# A minibinder against an abalone MPB70-like protein

The target is immunogenic protein MPB70-like isoform X2 from the abalone Haliotis rubra, and the sequence used may represent one domain of it. The site spans several strands, the helices beside them and nearby loops.

Target sequence: MKTGTWSEIERPQVTLLAPTNAAFSSLPTVYRNNLDKQANFLKSTMMYHILDGIHGPDSLHQNDMLTSLEGHRIHVSMQNGHVHQFNRVSIMNVLHTTNGVIYVLNGVLHLPSSPIV

Starting binder, 94 residues: EFLLSLAFDLVERRPRRYSYEEVKEIALSLLRDADGLSEEEVDEIFEDAYNDVREESGDDDDSFTPRASLILLSYFYFVLNFAAARRRRRRRRQ

A model of the two together, with the target as the first chain:
């Protein structure tokens, strides 16, 4: 018998936008310094790379706007009928997992300076 | 990135609550120790990621839902790679 707060076991429904190792090495200095100095900014940037729900490549269309767990949205670009970029950052690979996908990116997505519209 | 997808598969194939130590064991499979990060640095990164995920969930339970487990693994991947890149830059300046 479980004690304490009970919860339902749910299938995980997140999609990760994972920058490559090289993408972290090429972060612009100003952005990198902000990540180094501000723990909340780092947390927000990381959460910006996680999408709510499962967003497979076949479900995406040109100009779709996807909501991150951080709250700001991410713009989808298509090329030749295939998903190409998130916010002008190129998708290098699509890793298929049991329930969803991980998109490998050639850059780190930067938190928007604009408020959520 | 391939190792991260294997970590996701481990959780996705067995959707249950995972303990701190279970998720940490999965996360350490993503570790690239060759960049000189100490065990203490890696442990601190994971503990910070753990605390942030717990804050987000508001759950008092020490175990994680499958969703929270994937978020924690993602968080750890991000911060670990950021820290590793910073360490690589410092060594080059010597």
């Amino acid at each position: 018998m479980k004690t304490g707060t009970w919860s339902e076991i749910e299938r995980p429904q997140v999609t990760l936008l994972a920058p490559t190792n090289a993408a972290f090495s090429s972060l612009p200095t100003v952005y990198r310094n902000n990540l180094d100095k501000q723990a909340n900014f780092l947390k927000s940037t990381m959460m910006y790379h996680i999408l709510d729900g499962i967003h497979g490549p076949d479900s995406l269309h040109q100009n779709d706007m996807l909501t991150s767990l951080e709250g700001h949205r991410i713009h989808v670009s298509m090329q030749n009928g295939h998903v190409h970029q998130f916010n002008r950052v190129s998708i290098m690979n699509v890793l298929h997992t049991t329930n969803g996908v991980i998109y490998v990116l050639n850059g780190v997505l930067h938190l928007p300076s604009s408020p959520i519209v | 990135e391939f190792l991260l997808s294997l970590a996701f598969d481990l959780v996705e194939r067995r959707p249950r609550r995972y303990s701190y130590e279970e998720v940490k064991e999965i996360a350490l499979s993503l570790l690239r120790d060759a960049d000189g990060l100490s065990e203490e640095e890696v442990d601190e990164i994971f503990e910070d990621a753990y605390n942030d995920v717990r804050e987000e969930s508001g759950d008092d339970d020490d175990s994680f839902t499958p969703r929270a487990s994937l978020i924690l693994l993602s968080y750890f991947y991000f911060v670990l790679n950021f820290a590793a890149a910073r360490r690589r830059r410092r060594r080059r300046r010597q």

The binder's helix 1 lies over the target's Leu16, Ile102 and Thr97–Asn99 loop. Helix 3 approaches the target's Lys43, and helix 4 runs from the target's Pro12 past Met46 to Phe24 and Arg32.

All structures and outcomes here come from computed predictions of the interface, and no affinity has been measured. Each variant is built on and compared with the reference, the best design up to that point. Swaps always refer to binder residues.

## Polar contacts along helix 4

Asp33→Glu with Asn81→Gln is predicted to leave the stability of the complex about the same. Position 33 sits in a loop with no steady target contact in either form. In helix 4, the longer Gln81 still packs against the target's Phe24 and adds a hydrogen bond to its Asn21. That bond brings no evident gain, and the starting design remains the reference.

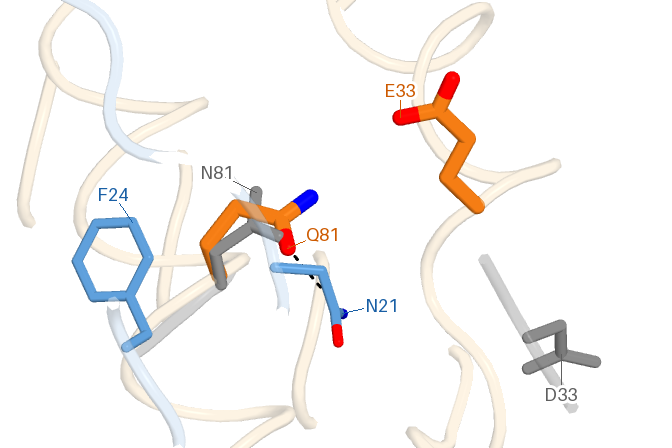
Asn81→Gln and Asp33→Glu, shown with the target's Asn21 and Phe24, with old side chains in gray, new ones in orange and target residues in blue. Only one of the repeated predictions is pictured each time, with dashes for its possible hydrogen bonds; the text counts only contacts that most of the models share.

Glu1→Asp with Arg67→Tyr is predicted to destabilize the complex greatly. Arg67, early in helix 4, packs on the target's Pro12 and Val14, hydrogen-bonds to the Gln13 backbone and forms a salt bridge with the target's Asp52. Tyrosine keeps the packing and extends it to Trp6 and Ile9, but loses the backbone bond and offers Asp52 only a neutral hydrogen bond. At the N terminus, Asp1 gives up packing on the target's Thr20 and Val104. The lost charge pair is a plausible cause, though the swaps are not separated.

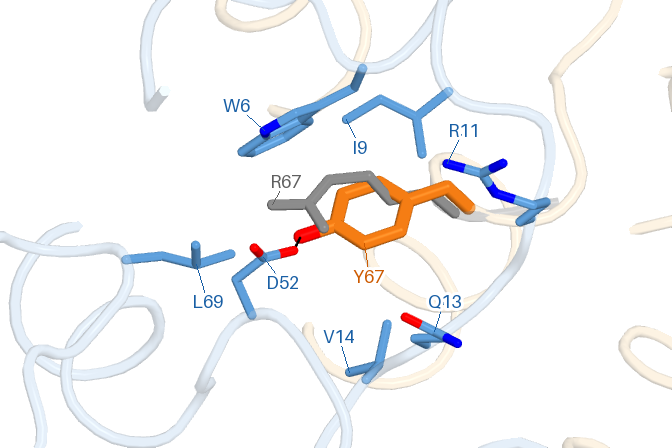
Arg67→Tyr near the target's Trp6, Ile9, Gln13, Val14 and Asp52.

## Helix 1 and the target's strands

The combination Phe8→Glu, Pro15→Tyr and Glu56→Tyr is predicted to destabilize the complex severely, and no reliable binding mode emerges. In the reference, Phe8 of helix 1 covers the target's Leu16, Thr97 and Ile102, a largely nonpolar patch where a carboxylate would probably be costly. Tyr56 cannot reproduce the helix 3 salt bridge to the target's Lys43. Pro15 only grazes the target, although replacing it could alter its loop.

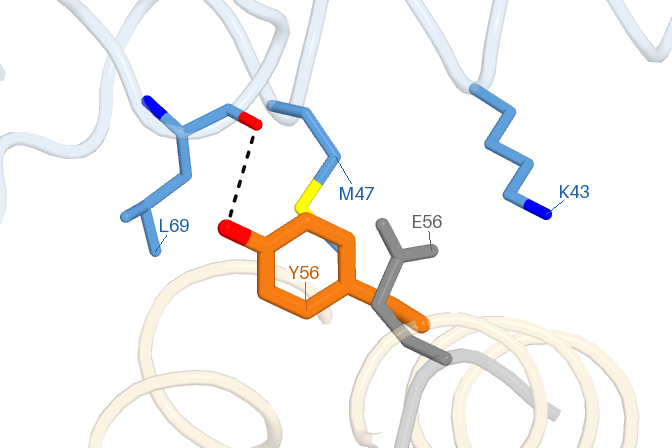
Glu56→Tyr beside the target's Lys43, Met47 and Leu69.

A large destabilization is also predicted for Glu1→Gln, Phe8→His and Asp9→Phe. None of the new residues holds a steady target contact, so Phe8's packing and Asp9's hydrogen bonds to the target's Thr98 are gone. The binder shifts, bringing its Leu3 and Leu6 onto the target as Leu4 and Ser5 lose their contacts. Helix 1 may need its pattern of nonpolar and polar side chains to stay in register.

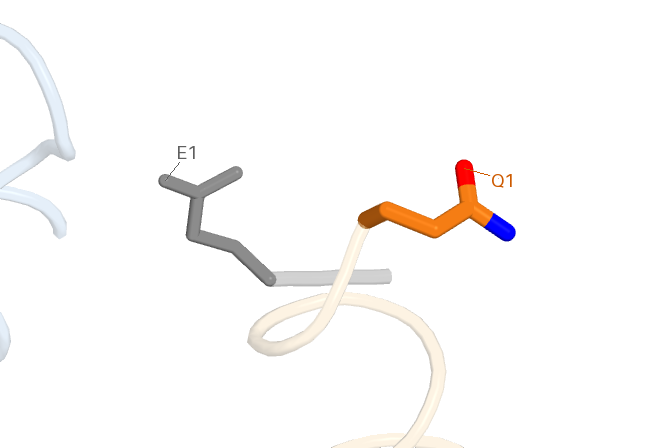
Glu1→Gln, with the old binder overlaid on the new pose and no target residue near enough to draw.

Together, Leu4→Lys, Arg17→Trp and Tyr77→Asp are predicted to destabilize the complex sharply, leaving its arrangement uncertain. Leu4 normally rests on the target's Leu16 and Ile102, while Tyr77 in helix 4 packs on Ala18 and hydrogen-bonds to the Pro19 backbone. Charges at these nonpolar contacts are a likely liability. Arg17 is a loop residue with no steady target contact to lose.

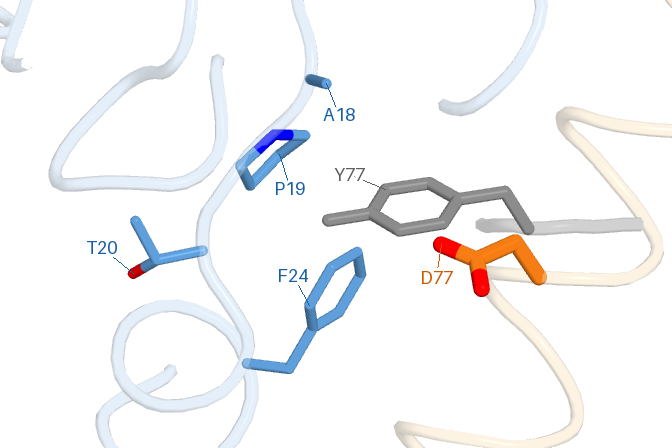
Tyr77→Asp, overlaid on the reference pose, near the target's Ala18, Pro19, Thr20 and Phe24.

## Helix 4 beside the target's Met46

Tyr75→Val with Arg89→Gln is predicted to destabilize the complex. Tyr75 packs on the target's Lys43 and Met46, whereas the short valine reaches only Met46. Gln89 removes a positive charge close to the target's Arg32, but also gives up most of the packing there. The lost contact may outweigh any relief from repulsion.

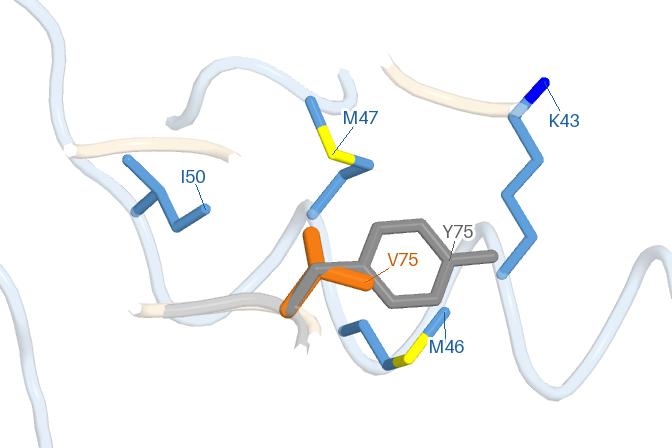
Tyr75→Val with the target's Lys43, Met46, Met47 and Ile50.

For Tyr75→Glu with Val79→Gln, the predicted stability is essentially unchanged, so the reference stays. Glu75 also packs only on the target's Met46, but Gln79 now joins it, where Val79 had no steady contact. The binder's Asp52 gains a salt bridge to the target's Lys43 as Glu55 loses one. Tyrosine at 75 therefore seems replaceable, perhaps when a neighbor makes up the packing.

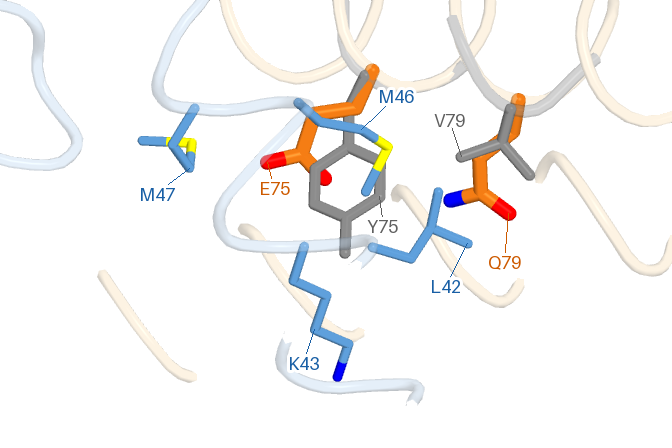
Tyr75→Glu and Val79→Gln beside the target's Leu42, Lys43, Met46 and Met47.

The swaps Asn51→Arg, Phe78→Asn and Asn81→Gln are predicted to stabilize the complex, and all three enter the new reference. Phe78 packed among the target's Phe24, Leu42, Thr45, Met46 and His49. The smaller Asn78 trades this for a hydrogen bond to the target's Leu17 backbone. Gln81 keeps the Phe24 contact and makes a backbone hydrogen bond with Asn21. The binder's Ala85 and Arg86 gain packing on the target's Ser25 and Asp36, while Tyr77 loses its hydrogen bond and Ser5 its packing.

Position 51, in helix 3, has no steady target contact, and Gln81 brought no gain earlier. This points to Asn78, which may let helix 4 sit more comfortably, but no variant tests it alone.

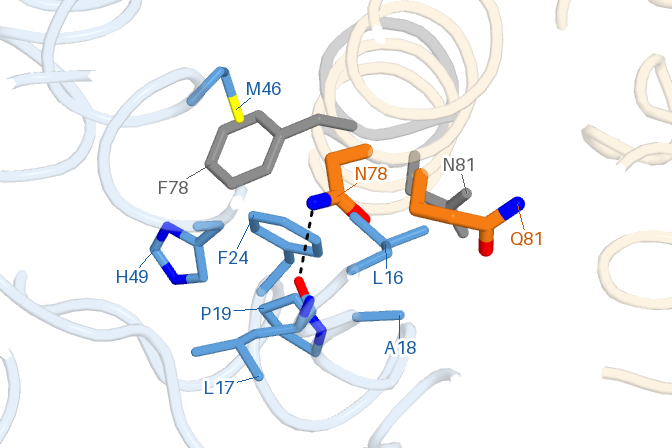
Phe78→Asn and Asn81→Gln near the target's Leu17, Pro19, Phe24, Met46 and His49.

## The ends of helix 4 and the target's loops

On the new reference, Leu4→Ala, Arg67→Ile and Gln81→Tyr are predicted to destabilize the complex greatly. The binder adopts a different pose, with Ala4 on the target's Val104 instead of Leu16 and Ile102. Ile67 touches the target's Val14, Asn99 and Gly100 but cannot make arginine's polar bonds, and Tyr81 finds no steady partner. Losing several spaced anchors probably lets the binder reorient.

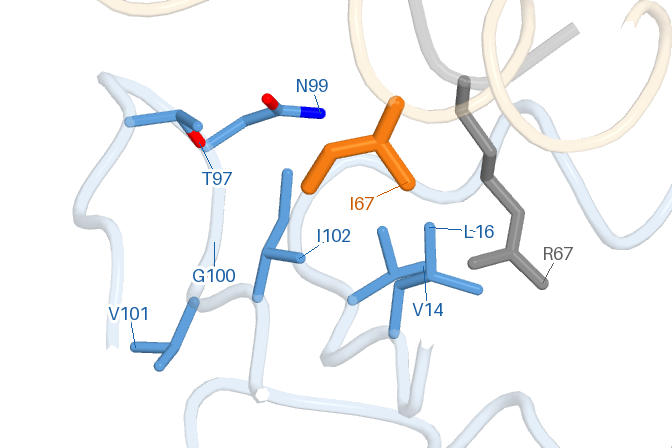
Arg67→Ile, with the old binder overlaid on the new pose, near the target's Val14, Leu16, Asn99 and Gly100.

Arg13→Asn, Pro66→Lys and Arg67→Lys are likewise predicted to destabilize the complex strongly. Lys67 keeps the salt bridge to the target's Asp52, but neither the Gln13 backbone bond nor the Val14 packing. Asn13 and Lys66 lose the contacts their predecessors made with the target's Thr98 and Pro12, respectively. As the pose shifts, the binder's Glu12 also loses its hydrogen bonds to the Thr97–Asn99 loop. A positive charge at 67 is not enough to hold this variant in place.

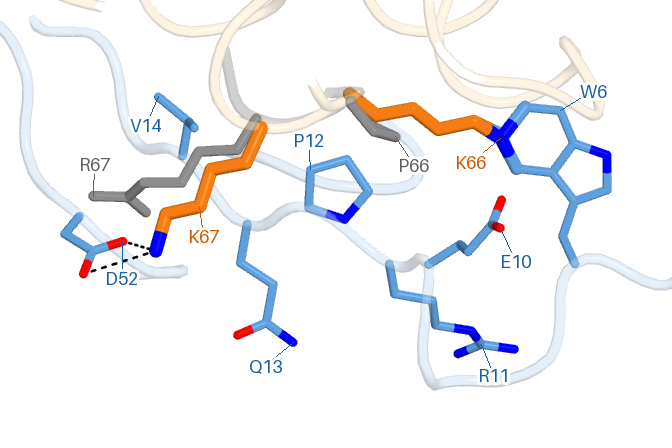
Arg67→Lys and Pro66→Lys beside the target's Pro12, Gln13, Val14 and Asp52.

With Phe8→Met, Arg67→Gln and Asn78→Gln, the prediction is a major destabilization and no dependable pose. Methionine replaces the flat ring over the target's Leu16 and Ile102 with a flexible chain, and Gln67 has no charge to pair with the target's Asp52. Gln78 may be too long for the bond to the target's Leu17 backbone. Any of these could contribute.

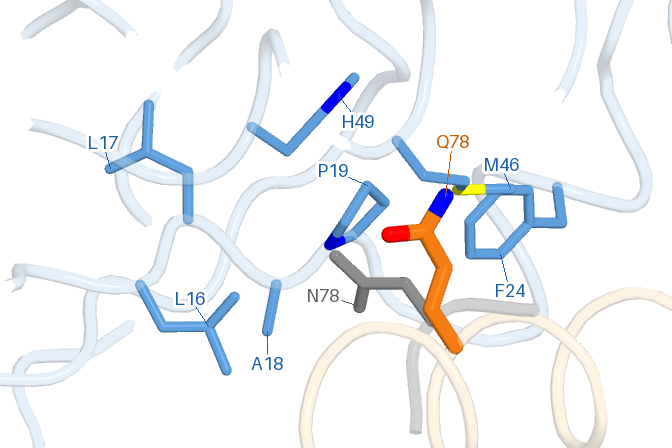
Asn78→Gln, overlaid on the reference pose, near the target's Leu17, Ala18, Phe24 and Met46.

Ile71→Phe, Gln81→Val and Phe82→Thr are predicted to destabilize the complex heavily, with no well-defined placement. In the reference, Phe82 sits among the target's Phe24, Leu27, Arg32, Leu35, Asp36 and Met46, a space threonine is probably too small to fill. Val81 removes the amide beside the target's Phe24. A ring at 71 may crowd the target's Val14, Met47 and Leu69, where isoleucine packs.

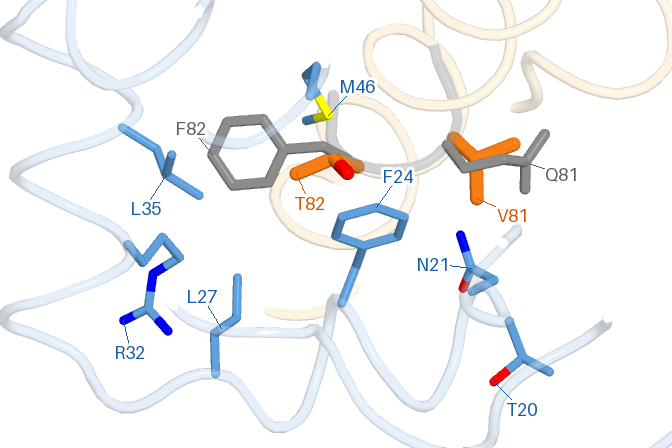
Phe82→Thr and Gln81→Val, overlaid on the reference pose, with the target's Asn21, Phe24, Leu27, Arg32 and Leu35.

Combining Glu12→Leu, Pro15→His and Ile71→Glu is predicted to destabilize the complex drastically, again without a trustworthy pose. Leucine cannot supply Glu12's hydrogen bonds to the target's Thr97 and the backbone of Thr98 and Asn99. Glu71 makes the opposite exchange, putting a charge where isoleucine met nonpolar side chains. Both mismatches seem likelier causes than the loss of Pro15's faint contact with the target's Glu10.

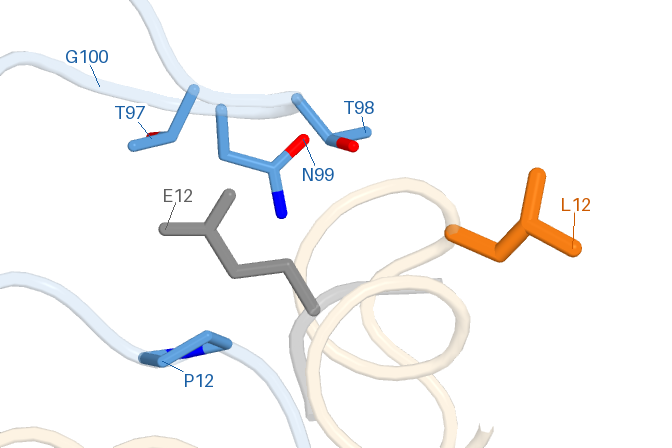
Glu12→Leu, overlaid on the reference pose, by the target's Thr97, Thr98, Asn99 and Gly100.

## Around the target's Leu16 and Leu95

Glu1→Asp with Leu4→Phe is predicted to have little effect on the stability of the complex, and is not carried forward. Phe4 packs on the target's Leu16 and Ile102 just as leucine does, suggesting room for either large hydrophobic residue. Asp1, like Glu1 in this reference, only brushes the target's Leu95. Its harmlessness here makes Arg67→Tyr the stronger suspect in their earlier pairing.

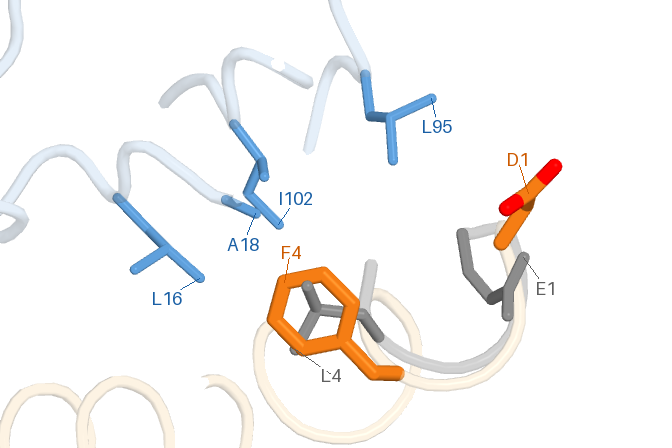
Leu4→Phe and Glu1→Asp near the target's Leu16, Ala18, Leu95 and Ile102.

Ser5→Thr, Pro66→Asn and Ser74→Val are predicted to destabilize the complex greatly, and the binder has no reliable position. Ser74 in helix 4 lies against the target's Leu16 and Ile50, where a branched valine may not fit. Asn66 removes the proline ring that packs on the target's Pro12. Ser5 makes only glancing contacts around the target's Leu95.

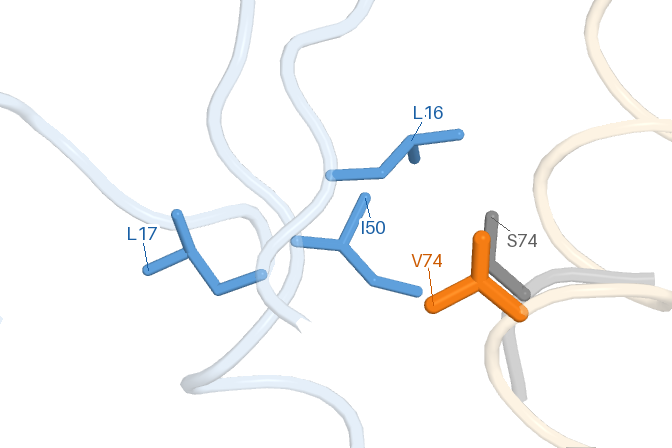
Ser74→Val beside the target's Leu16, Leu17 and Ile50.

Glu1→Pro with Ser74→Gly is predicted to stabilize the complex, and both swaps are kept. Pro1 skims the target's Leu95 and Val104 much as glutamate did. Gly74 leaves the target's Ile50 and makes only light contact with Leu16, while the binder's Ile71 gains packing on Ile50. Removing the side chain may let helix 4 settle more closely, which would also fit the valine result, although a contribution from Pro1 cannot be excluded.

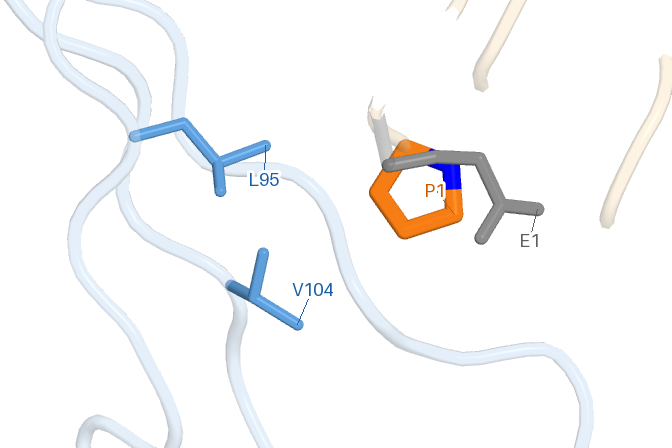
Glu1→Pro beside the target's Leu95 and Val104.

## What the target wants

The best design overall carries Glu1→Pro, Asn51→Arg, Ser74→Gly, Phe78→Asn and Asn81→Gln. Its interface is modelled with confidence, and it is predicted to form a much more stable complex than the starting binder.

Final binder: PFLLSLAFDLVERRPRRYSYEEVKEIALSLLRDADGLSEEEVDEIFEDAYRDVREESGDDDDSFTPRASLILLGYFYNVLQFAAARRRRRRRRQ

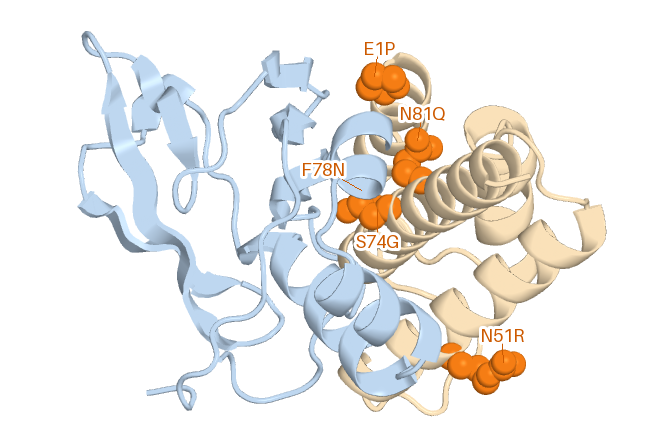
The whole final complex, with the target in pale blue, the binder in pale orange and side chains that differ from the start as orange spheres.

Because the swaps came in groups, these preferences are inferences. On helix 1, the predictions favor leucine or phenylalanine at 4 and phenylalanine at 8, over the target's Leu16 and Ile102. They also favor keeping Asp9 and Glu12 to hydrogen-bond with the Thr97–Asn99 loop, and acidic residues on helix 3 facing the target's Lys43.

On helix 4, they favor Pro66 against the target's Pro12, and Arg67, which combines packing, a backbone hydrogen bond and a salt bridge to the target's Asp52. Ile71 and Phe82 supply hydrophobic packing. Between them, the favored design has glycine at 74, a short amide at 78 for the target's Leu17 backbone, and an amide at 81 beside Phe24.

The predictions argue against charges at nonpolar contacts such as 4, 8, 71 and 77, against replacing Arg67 or shrinking Phe82, and against adding bulk at 74.